# Editing a minibinder against a small secreted protein from Helotiales

The target is a small secreted protein from Helotiales, or possibly one domain of it: MYSQHLLSVAVLTANLVSASSNPTYFNLTAISAVNNASLFQCWQLTTPITSSAQNGLSGSMVQQLGALNGNATYGYLPANFPGANHPAPGNQYVVILSGKMIVTVPNTTERAIFTGGANSVIIAADTADKSIIGHVTGTLNEPVAALQIPFLNGQIPPYKVLYNGACESRELNFC

The starting design is a minibinder of 69 residues: MKEGDKLALMLQSTYKDEDGEEVTTFIRLYKRGDEIRLSMEDTQPGKEPIIFFDIPLPKEHFHYPNIEF

Here is the predicted structure of the unmutated complex.
Amino acid sequence: MYSQHLLSVAVLTANLVSASSNPTYFNLTAISAVNNASLFQCWQLTTPITSSAQNGLSGSMVQQLGALNGNATYGYLPANFPGANHPAPGNQYVVILSGKMIVTVPNTTERAIFTGGANSVIIAADTADKSIIGHVTGTLNEPVAALQIPFLNGQIPPYKVLYNGACESRELNFC
Amino acid sequence: MKEGDKLALMLQSTYKDEDGEEVTTFIRLYKRGDEIRLSMEDTQPGKEPIIFFDIPLPKEHFHYPNIEF
């Protein structure tokens, strides 16, 4: 049986020319922690986006994600999943493959929705040693499929904080 | 991945190992016939890849509007 259905390759496209004199950077929302409490921050990874010269992908944009641990996990949250307080199990990427993931921070009004495309890649770094309560991950009326990809030795790639709060649309210009 | 597989998503990152050689990690979401599969591996030039996993995912987790997404 031959299937024509494909998942979109949407995360990385780059042009080497665009990185010449004015480098482009990948921005993402992080779930971080300050003073023993989780918060959203908008981070800019300081490794610049480059253009791929790989056959079949020439001219696509590439963001290096840092060294990764091979113990990645695939997660599935059913529709209408309320979630519960928890810290990040380790410093990691979370990549939304399907659905809309809702994240809230307890005792705050902080709320973010992560979907495919521009905001499908986030970092969770509010580990138990840094956040007493953690955050809540849930879903709306459709399920979520996601990857959790730990950083090798827990090392977050180089970044700077652009501001507190989840990245606004203008920062998510990689797409 | 094998000949005939259909790639849907690829994440990659390159880093240096303890010997200073570049290692590239690939994470791929792809189709093989009716299976949706997820794999993660490290590659180096001239060496066999280290495959961390290559597993099927339940198709019902990728419900109807996103059978190919």
């Amino acid at each position: 049986m031959y299937s024509q259905h494909l998942l979109s390759v949407a995360v990385l496209t780059a042009n080497l020319v665009s990185a010449s004199s004015n480098p482009t950077y990948f921005n993402l929302t992080a779930i971080s922690a300050v003073n023993n409490a989780s918060l959203f921050q908008c981070w800019q990874l300081t490794t610049p986006i480059t253009s791929s010269a790989q056959n079949g992908l020439s001219g696509s944009m590439v963001q290096q994600l840092g060294a990764l641990n091979g113990n990645a996990t695939y997660g599935y949250l059913p529709a209408n999943f309320p979630g519960a307080n928890h810290p990040a199990p380790g410093n990691q990427y979370v990549v939304i493959l399907s659905g809309k993931m809702i994240v809230t921070v307890p005792n705050t009004t902080e709320r973010a929705i992560f979907t495919g495309g521009a905001n499908s890649v986030i970092i969770a770094a509010d580990t138990a040693d840094k956040s007493i309560i953690g955050h809540v991950t849930g879903t709306l009326n459709e399920p979520v499929a996601a990857l959790q990809i730990p950083f090798l030795n827990g090392q977050i790639p180089p970044y700077k904080v652009l501001y507190n709060g989840a990245c606004e649309s203008r920062e998510l210009n990689f797409c | 991945m094998k000949e005939g597989d259909k790639l849907a998503l690829m994440l990659q990152s390159t880093y240096k190992d303890e010997d200073g050689e570049e290692v590239t990690t690939f994470i791929r979401l792809y189709k093989r016939g009716d299976e949706i599969r997820l794999s993660m591996e490290d590659t180096q030039p001239g060496k066999e890849p280290i495959i961390f996993f290559d597993i099927p995912l339940p198709k019902e987790h990728f419900h109807y509007p996103n059978i190919e997404f």

The site centres on a largely hydrophobic patch on the target's strands, including Tyr74, Tyr76, Val95, Leu97, Leu147 and Ile149. Target loops border it, notably the stretch from Gln64 to Ala72. The binder meets this surface with four strands and a loop near its C-terminus. Nothing here has been measured: both the structures and the effects on binding are computational predictions.

Each candidate is made from the best design so far, called the baseline, and is compared with it.

Candidate 1. Phe52Ile changes a residue in the binder's fourth strand whose ring rests on target Gly70. The sequence containing this edit is predicted to bind more loosely, so Phe52 stays. The variant has no reliable pose to inspect. Glycine leaves the backbone exposed, however, and a flat ring may lie against it more comfortably than a branched isoleucine can.

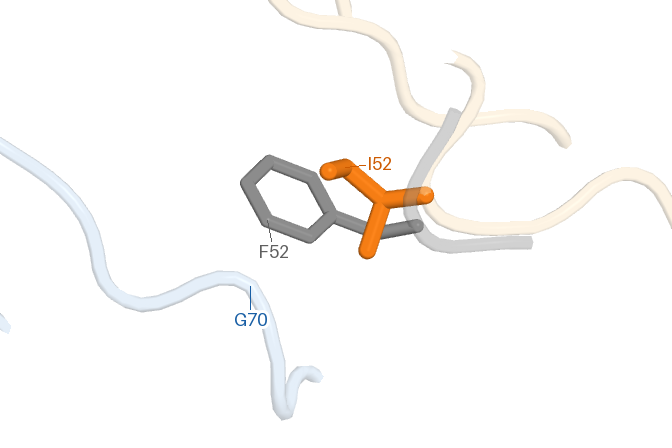
Phe52Ile near target Gly70, with the variant laid onto the baseline pose, the old side chain in gray, the new one in orange and the target in blue. Only one of the repeated predictions is pictured each time, with dashes for its possible hydrogen bonds; only those that persist from model to model count as bonds in the text.

Candidate 2. Pro65Ser replaces a binder loop residue that has no consistent contact with the target. Adding this edit should make binding tighter, according to the prediction, and the variant becomes the baseline. Ser65 hydrogen-bonds to the backbone of target Leu97, sits against Ser98 and bonds to that serine through its own backbone. The pose shifts as well: binder Leu38 meets target Tyr74, binder Tyr64 meets target Pro143, and the backbone of binder His61 bonds to target Ser98. Serine offers a hydroxyl, a backbone NH and a freedom of movement that proline lacks, which probably helps the loop settle against this strand.

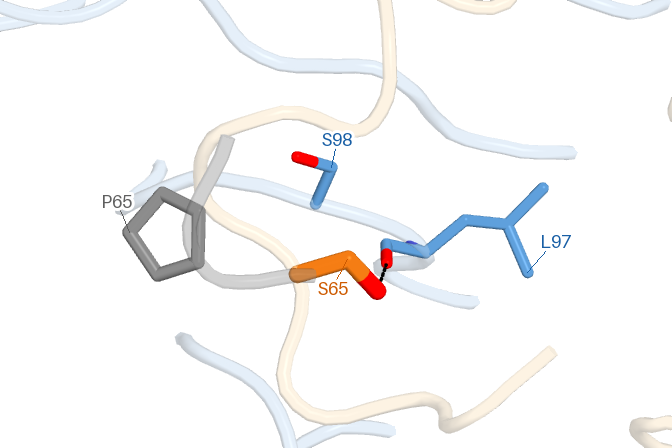
Pro65Ser beside target Leu97 and Ser98, with the old binder laid onto the new pose.

Candidate 3. Leu57Val + Phe62Tyr + Ile67Phe alters the same binder loop, where Leu57 touches target Tyr74, Phe62 touches Tyr74 and Leu97, and Ile67 touches Leu97. Following these edits, the target is expected to be bound far worse than by the baseline, and none is kept. The complex cannot be modelled with confidence. Shortening one side chain while enlarging two others may spoil a close fit, but no single edit can be blamed.

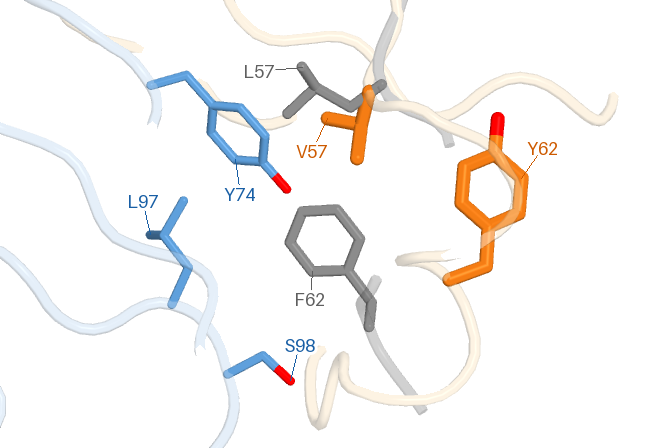
Phe62Tyr and Leu57Val near target Tyr74, Leu97 and Ser98, with the variant laid onto the baseline pose.

Candidate 4. His61Tyr swaps a binder loop histidine that hydrogen-bonds to target Tyr74, nestles against Tyr74 and Tyr76, and bonds to Ser98 through its backbone. Under this edit, predicted binding is far worse, so His61 remains. No dependable pose emerges. Tyrosine is also aromatic and polar, but it is longer, and it probably cannot reproduce the bonding geometry of the compact imidazole ring.

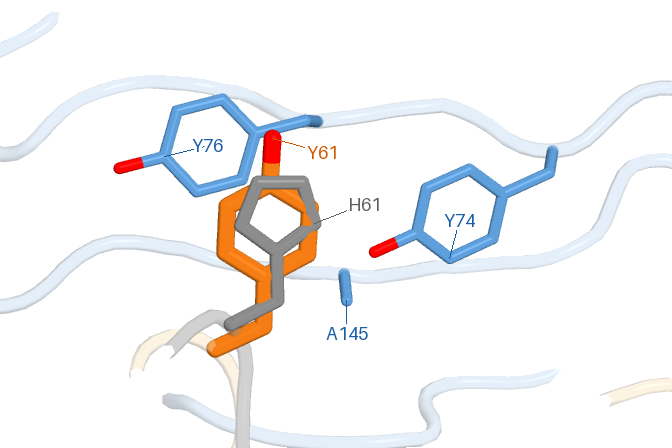
His61Tyr with target Tyr74, Tyr76 and Ala145.

Candidate 5. Leu9Lys puts a charge in the binder's first strand. Leu9 touches target Val11 in the starting design but has no regular partner in the current baseline. Checked in silico, the edit looks like a large downgrade, and the baseline stands. The binder's placement becomes uncertain, and the contacts do not explain why.

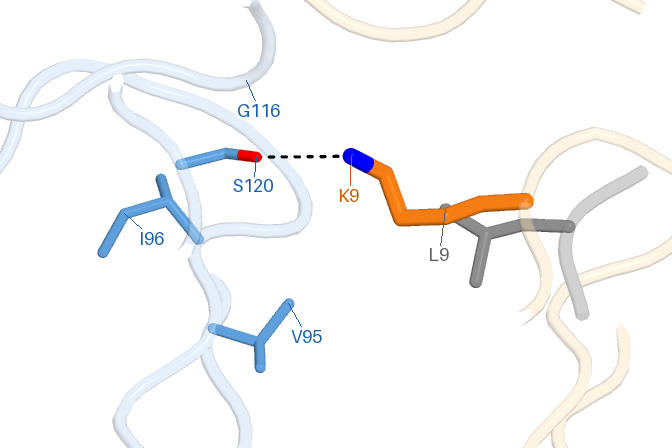
Leu9Lys with target Val95, Ile96, Gly116 and Ser120.

Candidate 6. His63Lys changes a binder loop residue that only grazes target Ser98. The modelled interaction gains strength over the baseline, and Lys63 is carried forward. The lysine makes the same marginal contact as the histidine, so the interface offers no clear reason for the gain. An effect on charge or on the loop's preferred shape is possible.

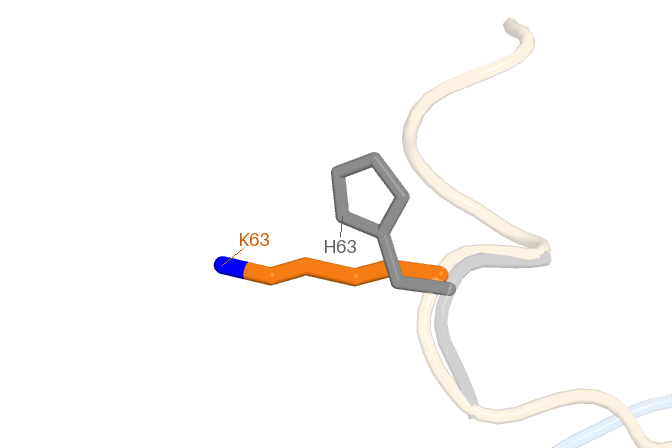
His63Lys, with no target residue close enough to be drawn.

Candidate 7. Leu11Trp enlarges a side chain in the binder's first strand that sits against target Val95. The sequence containing it is predicted to hold the target more loosely, and Leu11 is retained. Tryptophan keeps the Val95 contact and reaches target Leu97 too, while the pose shifts. The bulky indole may be pushing the binder out of a better seating: touching more of the target need not mean fitting it better.

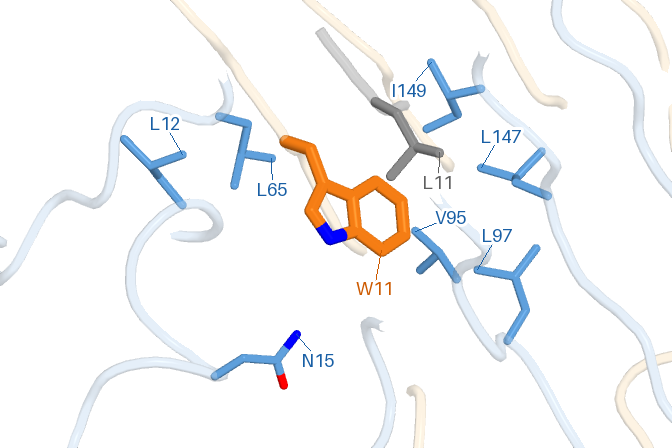
Leu11Trp among target residues including Leu65, Val95, Leu97, Leu147 and Ile149.

Candidate 8. Met40Gly removes a side chain in the binder's third strand that lies on target Gly70. This edit is expected to make binding much weaker, so it is dropped. Gly40 makes no lasting contact, and the effects spread. Binder Ser13 gains a contact with target Leu68 but loses its packing and hydrogen bond with Leu65, while binder Leu38 parts from target Tyr74. Glycine is a poor strand former, so it may loosen the sheet as well as leave a gap.

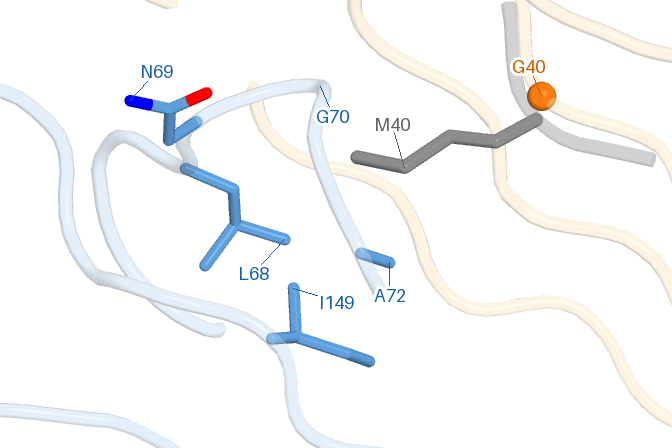
Met40Gly with target Leu68, Asn69, Gly70, Ala72 and Ile149.

Candidate 9. Pro45Lys edits a binder loop position that does not steadily engage the target. Following the edit, the target is predicted to be bound about as well as by the baseline, which stays in place. Lysine finds no partner either, suggesting that replacing a proline does little when the new residue has nothing to reach.

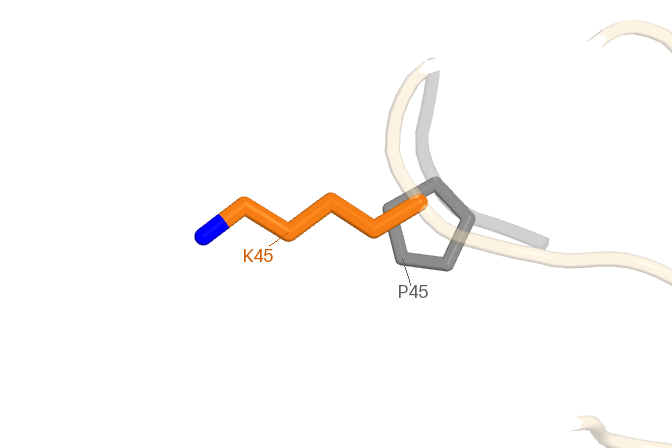
Pro45Lys, with no target residue near enough to appear.

Candidate 10. Tyr64Leu replaces a binder loop ring that lies against target Glu142 and Pro143. Under this edit, computed binding is much worse, and Tyr64 stays. Leucine still touches Glu142 but loses Pro143. Aromatic rings often stack favorably on proline, and losing that pairing plausibly accounts for part of the drop.

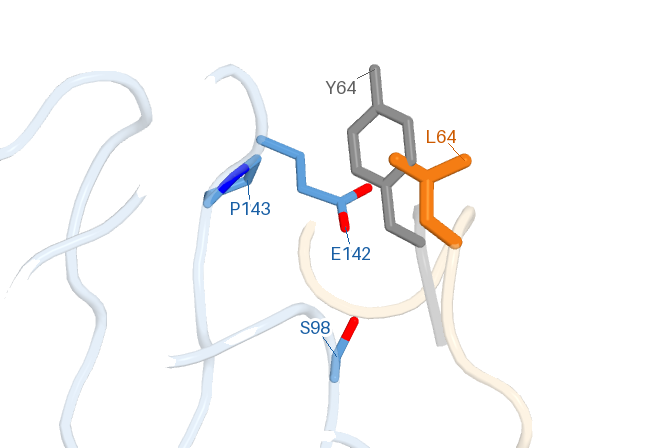
Tyr64Leu with target Ser98, Glu142 and Pro143.

Candidate 11. Phe53Asn puts a small polar residue in the binder's fourth strand, in place of a ring that touches target Ala72. In silico this looks like a wash, so the baseline keeps Phe53. Asn53 has no stable contact, but binder Met40 moves from target Gly70 to Ala72, and binder Phe52 picks up target Asn71. These neighbors may be making up for the missing ring.

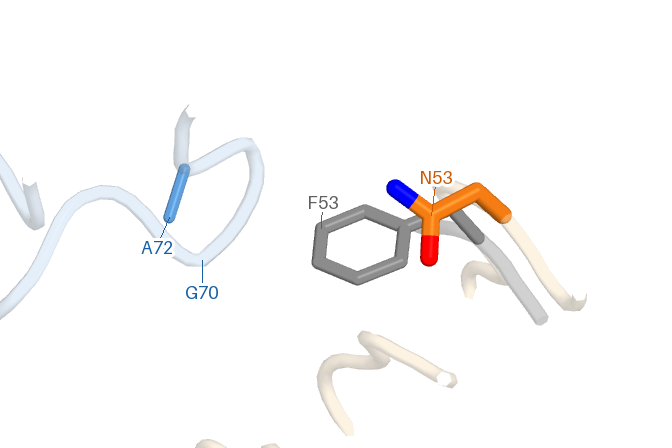
Phe53Asn with target Gly70 and Ala72.

Candidate 12. Leu9Lys comes up again, now on the baseline carrying Lys63, where binder Leu9 still lacks a regular partner. The variant's predicted interaction gains strength, and it becomes the baseline. Lys9 brushes target Val95 and Leu97, which seems too little to explain the result. Only His63Lys separates this sequence from candidate 5, so the same edit can fare very differently in nearly identical backgrounds. The reversal could reflect coupling between the positions or variability in the prediction.

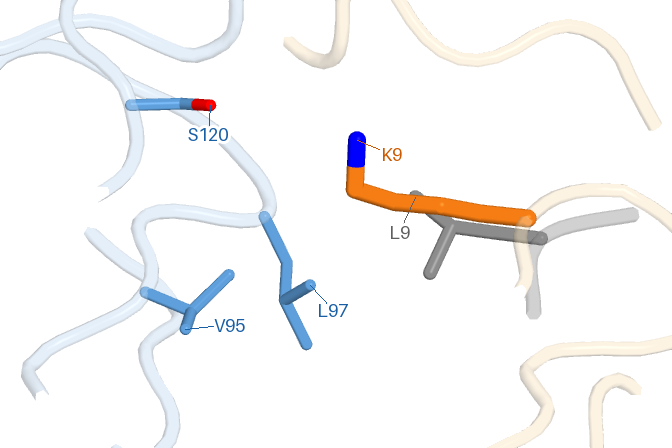
Leu9Lys with target Val95, Leu97 and Ser120.

Candidate 13. Phe62Ile exchanges a binder loop ring, currently resting on target Leu97, for a branched aliphatic side chain. The resulting sequence is predicted to bind far more loosely and is set aside. Without a trustworthy pose, its contacts are unknown. Since both residues are hydrophobic, the position likely depends on phenylalanine's reach or flat shape.

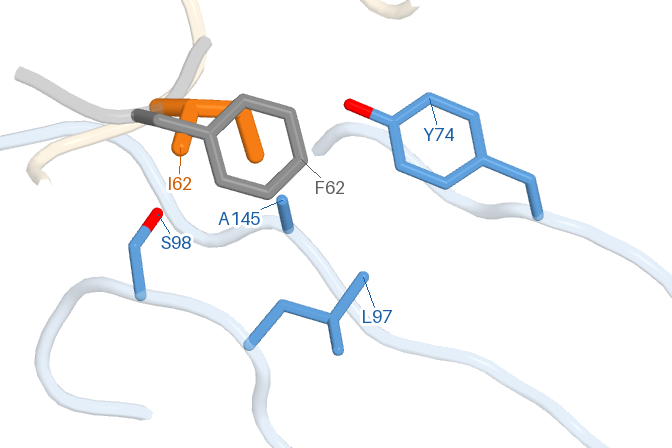
Phe62Ile with target Tyr74, Leu97, Ser98 and Ala145.

Candidate 14. Lys9Tyr + Phe26Thr + Met40Thr edits the binder's first three strands. Lys9 lightly touches target Val95 and Leu97, Phe26 has no consistent target contact, and Met40 lies on target Gly70. Adding these edits is predicted to tighten binding, and all three enter the baseline. Tyr9 packs against Val95 and Leu97, Thr40 hydrogen-bonds to the Gly70 backbone, and Thr26 remains without a partner. The pose shifts, bringing binder Ser13 against target Leu68 and binder Phe52 against target Asn71. Better cover of the hydrophobic patch, the new hydrogen bond and threonine's preference for strands could each help, but their contributions cannot be separated.

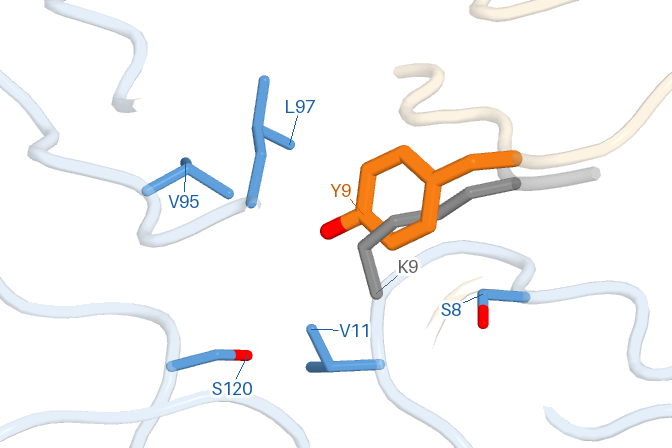
Lys9Tyr with target Ser8, Val11, Val95, Leu97 and Ser120.

Candidate 15. Leu11Glu places an acidic side chain where the binder's leucine meets target Val95. Following this edit, the target is expected to be bound far worse than by the baseline, so leucine stays. The variant cannot be placed reliably. A likely cause is the cost of stripping water from a carboxylate to bury it against a nonpolar surface.

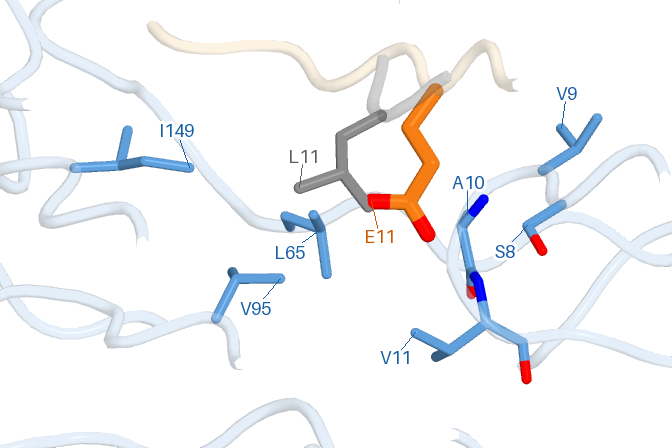
Leu11Glu laid onto the baseline pose, near target residues including Val11, Leu65, Val95 and Ile149.

Candidate 16. Ala8Gly + Tyr64Phe + Asn66His combines an edit in the binder's first strand with two in its C-terminal loop. Ala8 has no regular target contact, and Asn66 touches target Gly116. Tyr64 lies against target Glu142 and Pro143, and its backbone now bonds to Ser98 and Gly99. Under these edits, modelled binding is far worse, and the baseline is unchanged. There is no convincing pose to examine. A more flexible strand, the missing tyrosine hydroxyl or crowding by histidine might be responsible, alone or together.

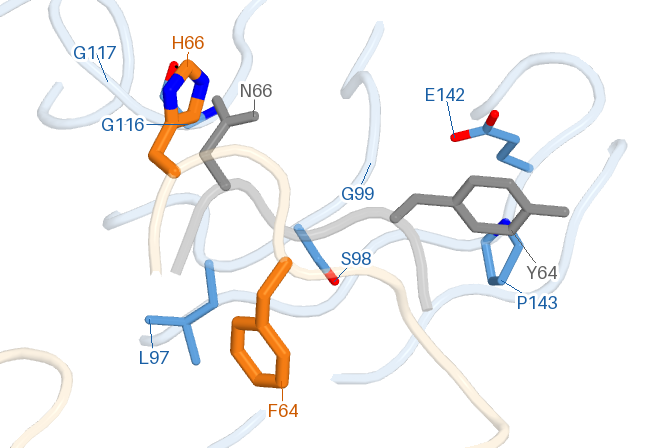
Asn66His and Tyr64Phe with target residues including Ser98, Gly99, Gly116, Glu142 and Pro143.

Candidate 17. Glu68His removes a negative charge near the binder's C-terminus, at a position with no persistent target contact. Checked computationally, it looks like an even trade and is not adopted. Histidine does not engage the target either, which probably explains the lack of effect.

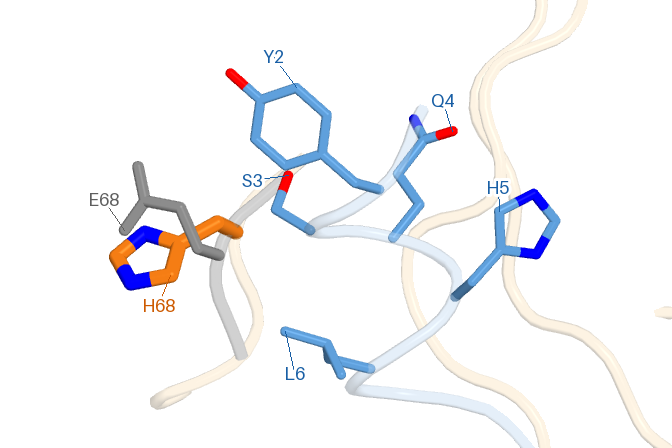
Glu68His with target Tyr2, Ser3, Gln4, His5 and Leu6.

The best design overall is candidate 14: MKEGDKLAYMLQSTYKDEDGEEVTTTIRLYKRGDEIRLSTEDTQPGKEPIIFFDIPLPKEHFKYSNIEF

Relative to the start, it carries Leu9Tyr + Phe26Thr + Met40Thr + His63Lys + Pro65Ser. It ranks far above the starting design in predicted binding, and its interface is modelled with confidence.

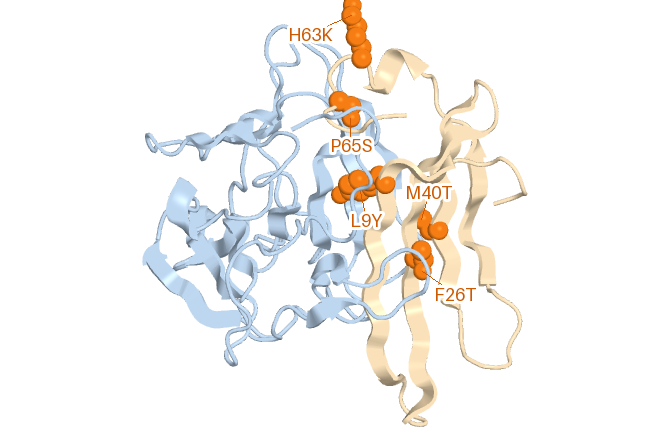
The whole final complex, with the target in pale blue, the binder in pale orange and the side chains that differ from the start as orange spheres.

Against this target, the predictions favor well-fitted hydrophobic side chains over the strand patch. Binder Leu11 suits target Val95 better than a bulky or acidic replacement, and binder Phe62 suits target Tyr74 and Leu97 better than isoleucine does. Binder Ile27, Leu29, Leu38, Leu57 and Ile67 complete this surface, though none is tested alone. Tyr9 joins them in the best design, with the caveat that it arrives alongside other edits.

In the binder's C-terminal loop, the predictions favor histidine at 61 against target Tyr74 and Tyr76, tyrosine at 64 against target Pro143, and a small hydrogen-bonding serine at 65 beside target Leu97 and Ser98. Lysine is preferred to histidine at 63, for reasons that remain unclear. Along the target's loops, the favored design makes use of exposed backbone: binder Ser13 bonds to target Leu65 and Gly66, binder Thr40 bonds to target Gly70, and the backbone of binder Met10 pairs with that of target Ser8. The flat ring of binder Phe52 covers target Gly70 and Asn71.

Binder positions 45, 53 and 68 tolerate the polar replacements tried. The changes to avoid, on these predictions, are great bulk or negative charge at 11, glycine at 40, a larger ring at 61, and branched aliphatic side chains in place of the rings at 52, 62 and 64.